An antibody Fv against a Phenylobacterium sorting-domain protein

Our target was a PEPxxWA-CTERM sorting domain-containing protein from Phenylobacterium sp., or possibly one domain of it.

The target sequence: MTYALKIAALAAASALAAASASAAPVQWTTGPGANGHWYELVSSFVTFDTALAAAELATPIAGYDAHLATVTSAEENAFIFNNVFSGLVWFAGSDAEVEGVWKWVAGPEAGTIFRNGFVQPPGTYANWHAGEPNNAGGEDALTGFYFGGLTWNDQCVCATNRYVVEYSGSGPIGGGVPEPSTWALMIVGFGLAGAAVRTGRRRAVAEAA

The starting antibody Fv: VH: QVQLLESGAVLARPGTSVKISCKASGFDITEFNIHWVKQRPGQGLEWIGGNFPGGGPPMYDPKFQGRVTITADTSTSTVFMELSSLRSEDTAVYYCARNYFQSLGYWGQGTLVTVSS VL: DIQMTQSPSSLSASVGDRVTITCKASQDIEIDLSWYQQKPEKAPKSLIYYADDLVDGVPSRFSGSGSGTDYTLTISSLQPEDFATYYCLQMLKKPYTFGGGTKVEIK

Co-folded model of the target and the binder:
Amino acid sequence: MTYALKIAALAAASALAAASASAAPVQWTTGPGANGHWYELVSSFVTFDTALAAAELATPIAGYDAHLATVTSAEENAFIFNNVFSGLVWFAGSDAEVEGVWKWVAGPEAGTIFRNGFVQPPGTYANWHAGEPNNAGGEDALTGFYFGGLTWNDQCVCATNRYVVEYSGSGPIGGGVPEPSTWALMIVGFGLAGAAVRTGRRRAVAEAA
Amino acid sequence: QVQLLESGAVLARPGTSVKISCKASGFDITEFNIHWVKQRPGQGLEWIGGNFPGGGPPMYDPKFQGRVTITADTSTSTVFMELSSLRSEDTAVYYCARNYFQSLGYWGQGTLVTVSS
Amino acid sequence: DIQMTQSPSSLSASVGDRVTITCKASQDIEIDLSWYQQKPEKAPKSLIYYADDLVDGVPSRFSGSGSGTDYTLTISSLQPEDFATYYCLQMLKKPYTFGGGTKVEIK
């Protein structure tokens, strides 16, 4: 809520472009592990904090609340890879609070630790690329589909990437009519400045790899 | 080292089928998409489709839907493309390729398919 | 489908020349654009991904630029081994689509 008010003022002029740039949301209804949630690629290149805030303020789909995607099973990881986007994306994982302690920072799984140092807590899922995460300093966030495969990487929160929004919940919860999101206006504003940032981000990713 | 090794050249008659193999080494094929690309003699490159051998259905360019079948055998690290009901315009080199980020970073050597009556 | 219009279709240049090749997409492809070099009877070789990121081992005389719908490959000082056909590829939306190619010939 607080992030949306600050960010929405920056993006007021550009709502139409952000909304039309994304692929339509995809619902996971069949196959092993299907959860009925919706997943949406947002094609704009933004920083982790922008992605996190933007996803929280997206208009619910049929009462399912939005958040930056949390990936808690191999089946969910594969579903997103196959049906949503197989390139580099932000997921809602972070070790910003305590370095080396990775937890989900959005959605129903917020607060769940999925890596603690070199240990994966029982009952959690992670799919780190071999040798990752390897950041010894600085705040990093979770990117999926490193090298265009299923594995994960840690990346500087300052980088820009596309991101996946997950619409989760046990079903429609009833409520008011969905209203147009002012969030789309801000995203387009950042998109216009993103070319220079993307160049810097791309070179940083190549050096880290 | 990432390598993709395709099966040898094929001479085929119209109306038959061909199945091309693409054997991968140096990576786990269940972790990446494998793509297929067509190039007619003296012509440009055309994406046919791809699959994810780790699970999920193949994806095809609609122009090839119905005549192309992409499969994999993960126990031999091999991806296959089968093209049925061959026509003369199917004479081409067929490449398999693997992602490197959002690009086709690794390529097979190509398989020439010649369709002649 | 996203159409990729590559120009010129061919060009002639001398060793040492600066060569510029353009690729225009029918819609915004969000820098999801890669460049390939292909020599006769060889598989394509990846040069650039994400519009301007150089693949490891590719000489620094190659560079990419662009955003939105307009993208450019530049060879800053053409070398004899750079005779080839160059292709762009968008991988934002399926079906993935190549440009028509640019044949670079030496005078």
């Amino acid at each position: 809520m607080t992030y949306a008010l600050k960010i929405a003022a920056l993006a007021a002029a550009s709502a139409l472009a952000a909304a039309s740039a994304s692929a339509a949301p995809v619902q996971w209804t069949t196959g092993p592990g299907a959860n009925g949630h919706w997943y949406e690629l947002v094609s704009s290149f933004v920083t982790f904090d922008t992605a996190l805030a933007a996803a929280e303020l997206a208009t619910p789909i049929a009462g399912y609340d939005a958040h930056l995607a949390t990936v808690t099973s191999a089946e969910e990881n594969a579903f997103i890879f196959n049906n949503v986007f197989s390139g580099l994306v932000w997921f809602a994982g972070s070790d910003a609070e305590v370095e080396g302690v990775w937890k989900w920072v959005a959605g129903p799984e917020a607060g769940t630790i999925f890596r603690n140092g070199f240990v994966q807590p029982p009952g959690t899922y992670a799919n780190w690329h071999a040798g990752e995460p390897n950041n010894a300093g600085g705040e990093d966030a979770l990117t999926g589909f490193y090298f265009g495969g299923l594995t994960w990487n840690d990346q500087c929160v300052c980088a820009t990437n596309r991101y996946v929004v997950e619409y989760s919940g046990s079903g429609p919860i009833g409520g008011g009519v969905p209203e147009p999101s002012t969030w789309a206006l801000m995203i387009v504003g950042f998109g216009l400045a993103g070319a220079a940032v993307r160049t810097g981000r791309r070179r940083a990713v190549a050096e880290a790899a | 080292q990432v390598q993709l090794l395709e099966s040898g050249a094929v001479l085929a008659r119209p109306g038959t089928s061909v199945k091309i193999s693409c054997k991968a080494s140096g990576f786990d094929i269940t972790e990446f998409n494998i793509h297929w690309v067509k190039q007619r003699p003296g012509q440009g490159l055309e994406w046919i489709g791809g699959n994810f051998p780790g699970g999920g259905p193949p994806m095809y360019d609609p122009k090839f839907q119905g005549r192309v079948t992409i499969t994999a055998d993960t126990s031999t690290s091999t991806v296959f493309m089968e093209l049925s009901s061959l026509r003369s315009e199917d004479t081409a080199v067929y490449y398999c390729a693997r992602n490197y980020f959002q690009s086709l970073g690794y390529w097979g050597q190509g398989t020439l398919v010649t369709v002649s009556s | 489908d996203i159409q990729m219009t590559q120009s010129p279709s061919s060009l002639s240049a001398s060793v040492g020349d600066r060569v510029t090749i353009t690729c225009k997409a029918s819609q915004d492809i969000e820098i999801d654009l890669s460049w390939y070099q292909q020599k006769p009877e060889k598989a394509p070789k990846s040069l650039i991904y994400y519009a301007d990121d150089l693949v490891d081992g590719v000489p620094s005389r190659f560079s990419g630029s662009g955003s939105g719908t307009d993208y450019t490959l530049t060879i800053s000082s053409l070398q004899p081994e750079d005779f080839a056909t160059y292709y762009c590829l968008q991988m934002l939306k399926k079906p993935y689509t190549f440009g028509g190619g640019t044949k670079v010939e030496i005078k």

The site consisted mostly of loops, including the stretch from Y146 to T151 and those carrying F45, F85 and R162, beside a helix bearing F81 and N82. I number each chain sequentially, without an antibody scheme. Binder residues are labelled heavy or light, and the others belong to the target.

Every structure and binding outcome here was computed, and none was measured. Each step made a swap in the best design so far, which I call the parent.

We began with heavy Q102R in CDR-H3, where the glutamine lay against F85 and G87. The predicted effect was unfavorable for binding. The model could not place the variant with confidence, so I can only suggest that a longer, charged side chain fitted poorly against this uncharged loop. The starting design remained the parent.

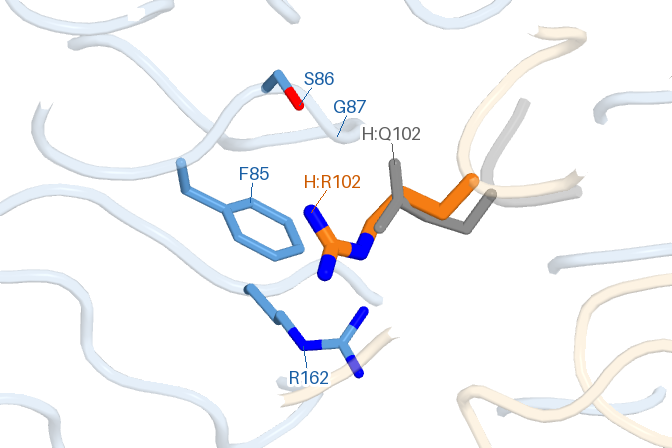
Heavy Q102R on the parent's pose near F85, G87 and R162, with the old side chain gray, the new one orange and target residues blue. Only one of the repeated predictions is pictured each time, with dashes for its possible hydrogen bonds; the text goes by what most predictions agree on, which may be fewer bonds.

Next came heavy G54D in CDR-H2, at a glycine with no steady target contact. By the model's reckoning, this was a much stronger binder than the parent. The pose shifted, although the aspartate found no steady partner either. Replacing glycine restricts a backbone and may have settled the loop, but the contacts did not explain the gain. This variant became the parent.

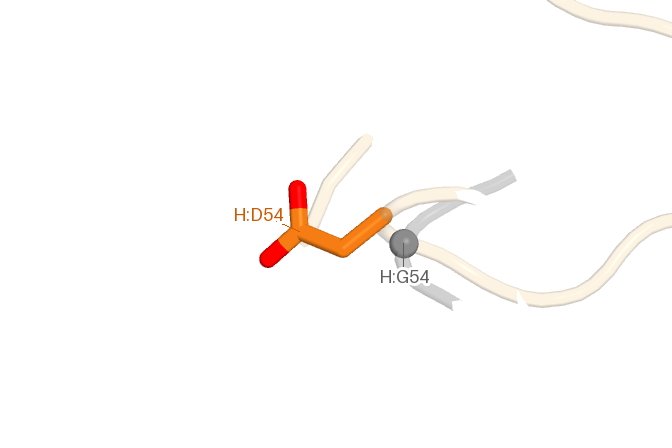
Heavy G54D, with no target residue close enough to be drawn.

Light D52F changed a CDR-L2 aspartate that had no stable contact with the target. The swap was predicted to make a far looser binder, and no reliable pose emerged. Perhaps an aromatic ring in place of a small acid disturbed the loop or its surroundings. We kept the parent.

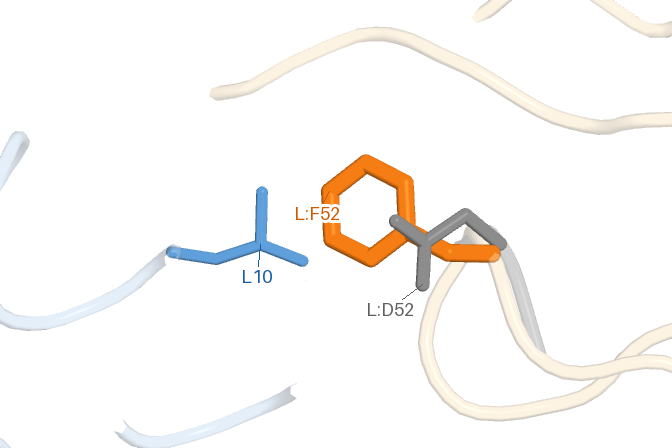
Light D52F on the parent's pose, near target L10.

Its neighbor, also without a steady partner, was changed in light D53N. Following this swap, the Fv was expected to bind less tightly, and the parent stayed. The asparagine made no lasting contact either. Since it kept roughly the shape while removing the charge, a longer-range electrostatic effect was one possible cause.

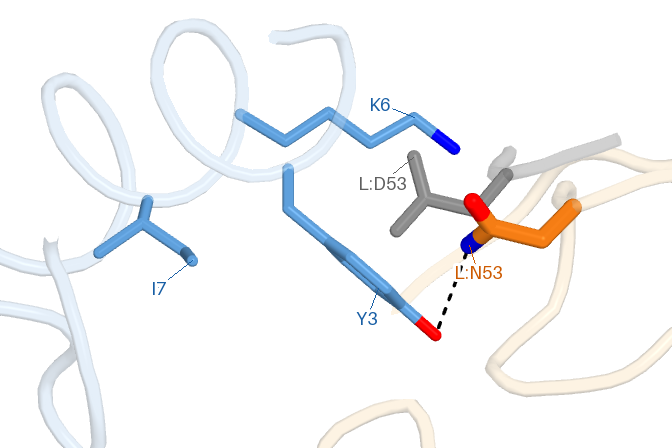
Light D53N, with target Y3, K6 and I7.

Then we examined light K94R in CDR-L3, where the lysine only grazed N82. Predicted binding was enhanced. The arginine also just brushed N82, while hydrogen bonds were lost from heavy Q102 to the G87 backbone and from the light E30 backbone to R162. Arginine keeps the charge and offers more hydrogen-bond donors, but these contacts did not account for the improvement. The swap was carried forward alongside heavy G54D.

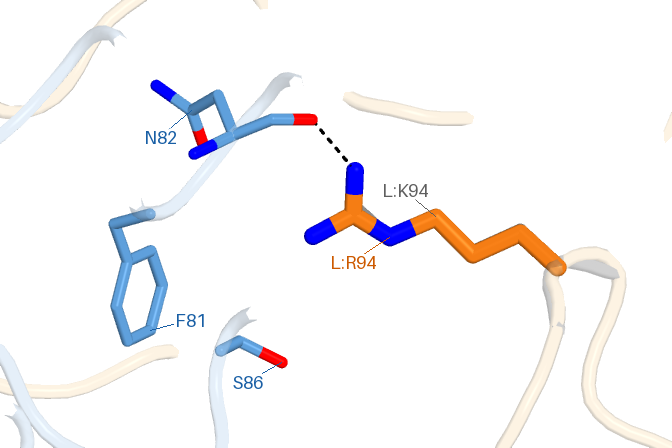
Light K94R near F81, N82 and S86, with the old binder laid onto the new pose.

Light D32S, in CDR-L1, replaced an aspartate that formed a salt bridge with R162. The computed consequence was a large loss of binding, and the variant had no dependable pose. Serine is polar but uncharged, so the likely cost was the missing charge pair. The aspartate stayed.

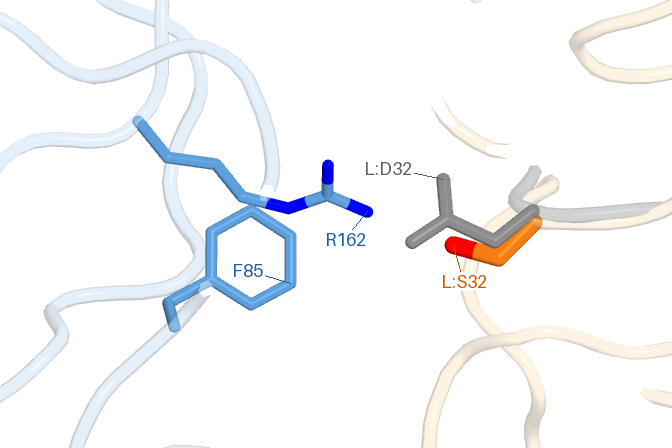
Light D32S on the parent's pose, with F85 and R162.

With light D52Y we returned to the CDR-L2 aspartate that lacked a steady partner. The effect on modelled binding was unfavorable, and the parent stood. Tyrosine made no consistent contact, though the light E30 backbone regained its hydrogen bond to R162. The setback was smaller than with phenylalanine, perhaps because the hydroxyl restored some polarity, but neither ring matched the acid.

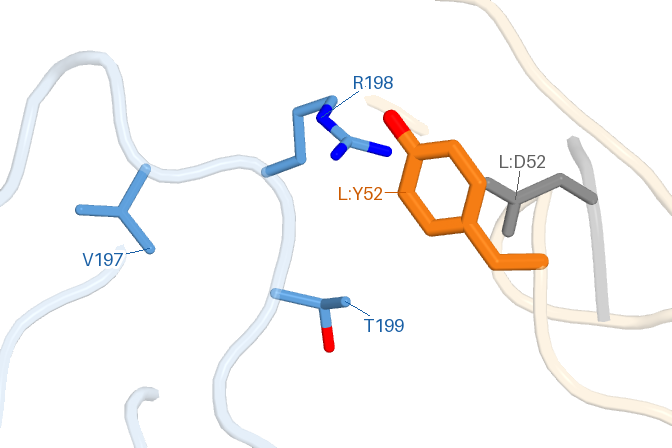
Light D52Y, with target V197, R198 and T199.

Heavy N99T altered a CDR-H3 asparagine that rested on G148. The model judged it a much weaker binder than the parent. Yet the threonine hydrogen-bonded to the G148 backbone, heavy Q102 gained contact with F85 and a hydrogen bond to the G87 backbone, and light E30 packed against S43. Added contacts were thus a poor guide here. A branch so near the backbone may have strained the loop, and we retained asparagine.

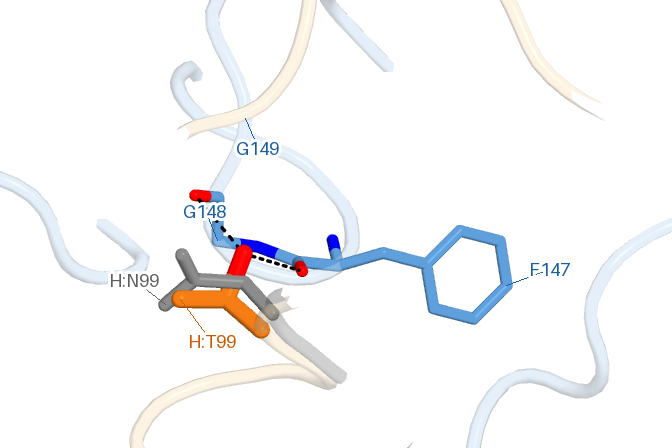
Heavy N99T beside F147, G148 and G149.

Light D32L again replaced the salt-bridge partner of R162. This likely made a far looser binder, according to the model, which gave no trustworthy pose. Leucine is near aspartate in shape but cannot pair with arginine. Together with the serine result, that pointed to the negative charge as the feature that mattered. The parent was unchanged.

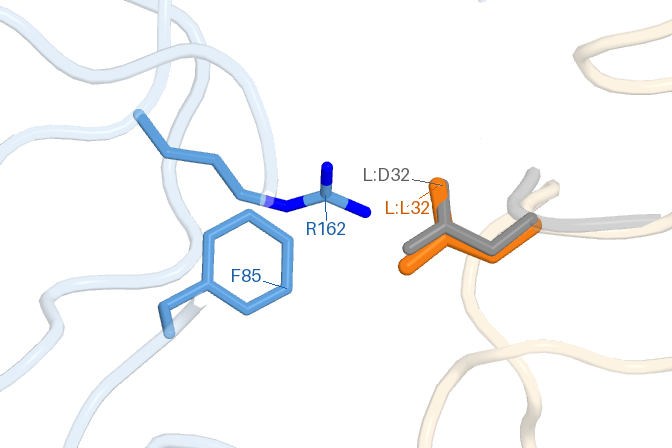
Light D32L on the parent's pose, with F85 and R162.

Heavy Q102G removed the side chain of a glutamine that, in this parent, lay against G87. The resulting Fv was expected to bind much less tightly, and it could not be placed with confidence. Glycine may have left a gap and loosened CDR-H3. With arginine also disfavored, a neutral, medium-length side chain seemed the best fit, and glutamine stayed.

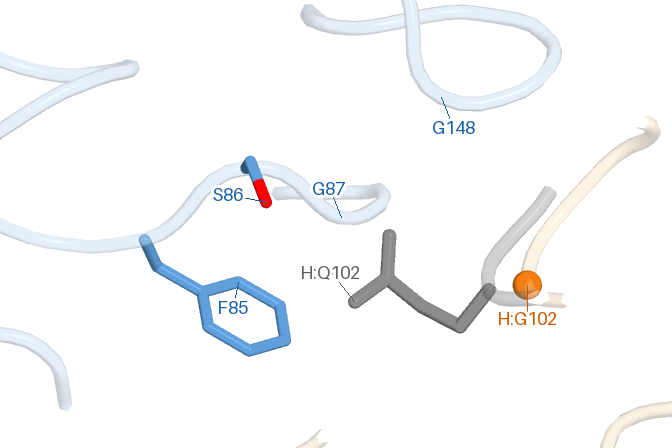
Heavy Q102G on the parent's pose, with F85, S86, G87 and G148.

We then examined heavy N99F, again at the asparagine resting on G148. Predicted binding was greatly diminished, with no convincing pose. A phenyl ring probably crowded this close approach to the target backbone. Since the small threonine also fared badly, size alone was not the explanation, and asparagine's particular shape and polarity seemed to matter. We stayed with the parent.

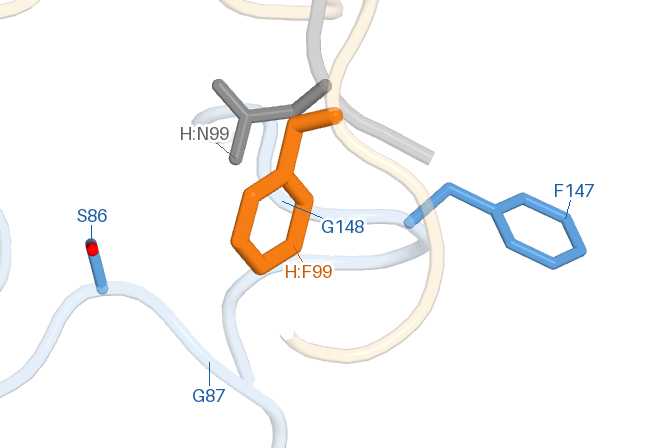
Heavy N99F with S86, G87, F147 and G148.

Light I31L exchanged the CDR-L1 isoleucine packed against F45 for its isomer. The computed result was a large loss. The pose moved, and leucine left F45 and only skimmed S43. Heavy Q102 picked up F85 and a hydrogen bond to S86, and light Y50 also met F85. However, light E30 and light D32 lost their salt bridges to R162, and heavy E31 lost its hydrogen bond to N127. Isoleucine's shape apparently helped position its acidic neighbors, and we kept it.

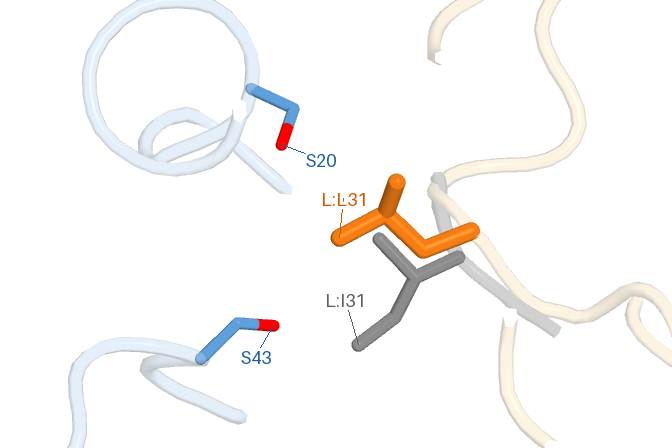
Light I31L near target S20 and S43, with the old binder laid onto the new pose.

Light I31Y offered F45 an aromatic partner in place of the same isoleucine. The predicted effect was strongly unfavorable. Tyrosine did pack against F45, and heavy Q102 gained contact with F85 and hydrogen bonds to S86 and the G87 backbone. But the pose shifted again, and light E30 lost its salt bridge to R162. Touching F45 seemed insufficient if the neighboring charge pairing was disturbed. The parent stood.

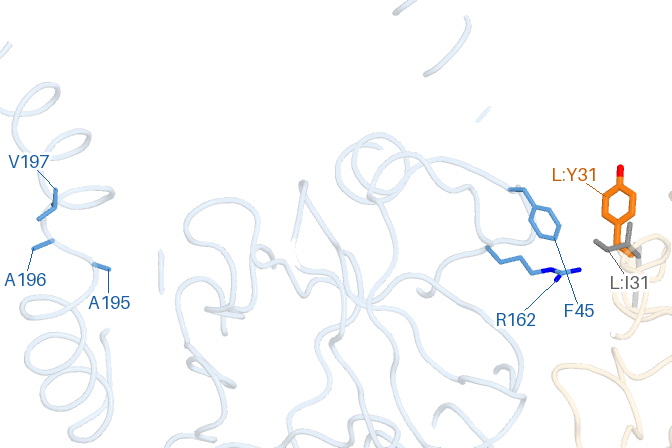
Light I31Y with F45, R162 and target A195 to V197.

Heavy F32M, in CDR-H1, replaced a phenylalanine lying across F147, G148 and G149. By the model's reckoning, it was about as good a binder as the parent. Methionine kept F147 and G149 but not G148, and heavy F101 gained a contact with A204. A flexible hydrophobic side chain could apparently do much of the ring's work. With no clear gain, phenylalanine stayed.

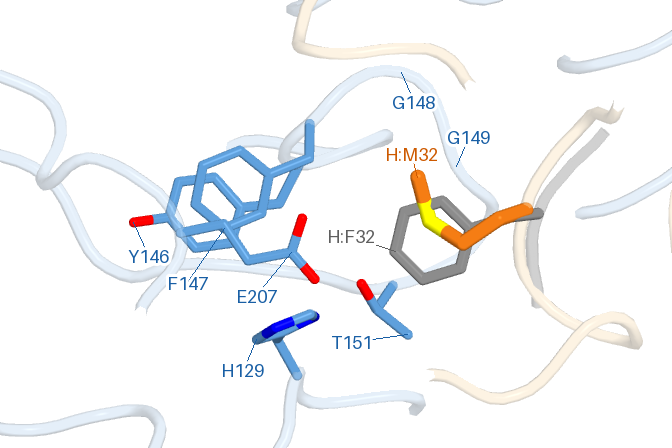
Heavy F32M beside H129, the Y146 to G149 stretch and T151.

Heavy N33M changed the adjacent asparagine, which packed against F81. The swap was predicted to make a tighter binder. Methionine itself had no steady target contact, but light R94 gained a hydrogen bond to S86. The benefit may therefore have been indirect, through altered packing among the binder's loops. This variant became the parent.

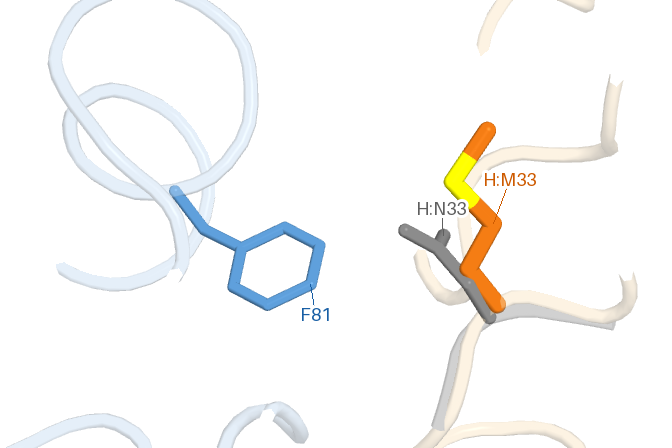
Heavy N33M, with target F81.

That was the best design overall. It carried heavy N33M/G54D and light K94R, had a confidently modelled interface, and was predicted to bind far better than the start.

The final sequence: VH: QVQLLESGAVLARPGTSVKISCKASGFDITEFMIHWVKQRPGQGLEWIGGNFPDGGPPMYDPKFQGRVTITADTSTSTVFMELSSLRSEDTAVYYCARNYFQSLGYWGQGTLVTVSS VL: DIQMTQSPSSLSASVGDRVTITCKASQDIEIDLSWYQQKPEKAPKSLIYYADDLVDGVPSRFSGSGSGTDYTLTISSLQPEDFATYYCLQMLKRPYTFGGGTKVEIK

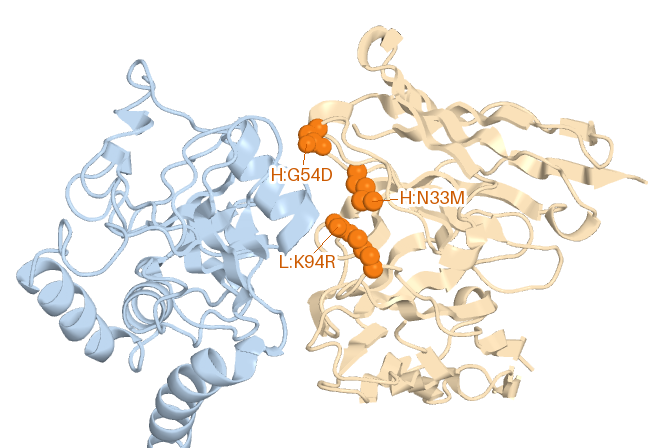
The final complex, with the target pale blue, the binder pale orange and the changed side chains as orange spheres.

So what did this target want? The predictions favored an acid at light 32 paired with R162, light E30 sharing that arginine, and isoleucine at light 31 against F45. Along the Y146 to T151 loop, they favored a hydrophobic side chain at heavy 32, either phenylalanine or methionine, and asparagine at heavy 99. Heavy E31, Y100 and F101 also held that loop, though they were never varied. Glutamine was preferred at heavy 102, against G87.

Around the helix, the predictions favored methionine at heavy 33, aspartate at heavy 54 and arginine at light 94. In the final model, heavy D54 touched A78 and hydrogen-bonded to N82, while light R94 hydrogen-bonded to S86 and the N82 backbone. Neither had shown those contacts when first introduced.

The predictions argued against removing the charge at light 32, reshaping light 31 or heavy 99, and putting arginine or glycine at heavy 102. They also disfavored aromatic rings at light 52 and asparagine at light 53, where the original aspartates were preferred even without a steady contact with the target.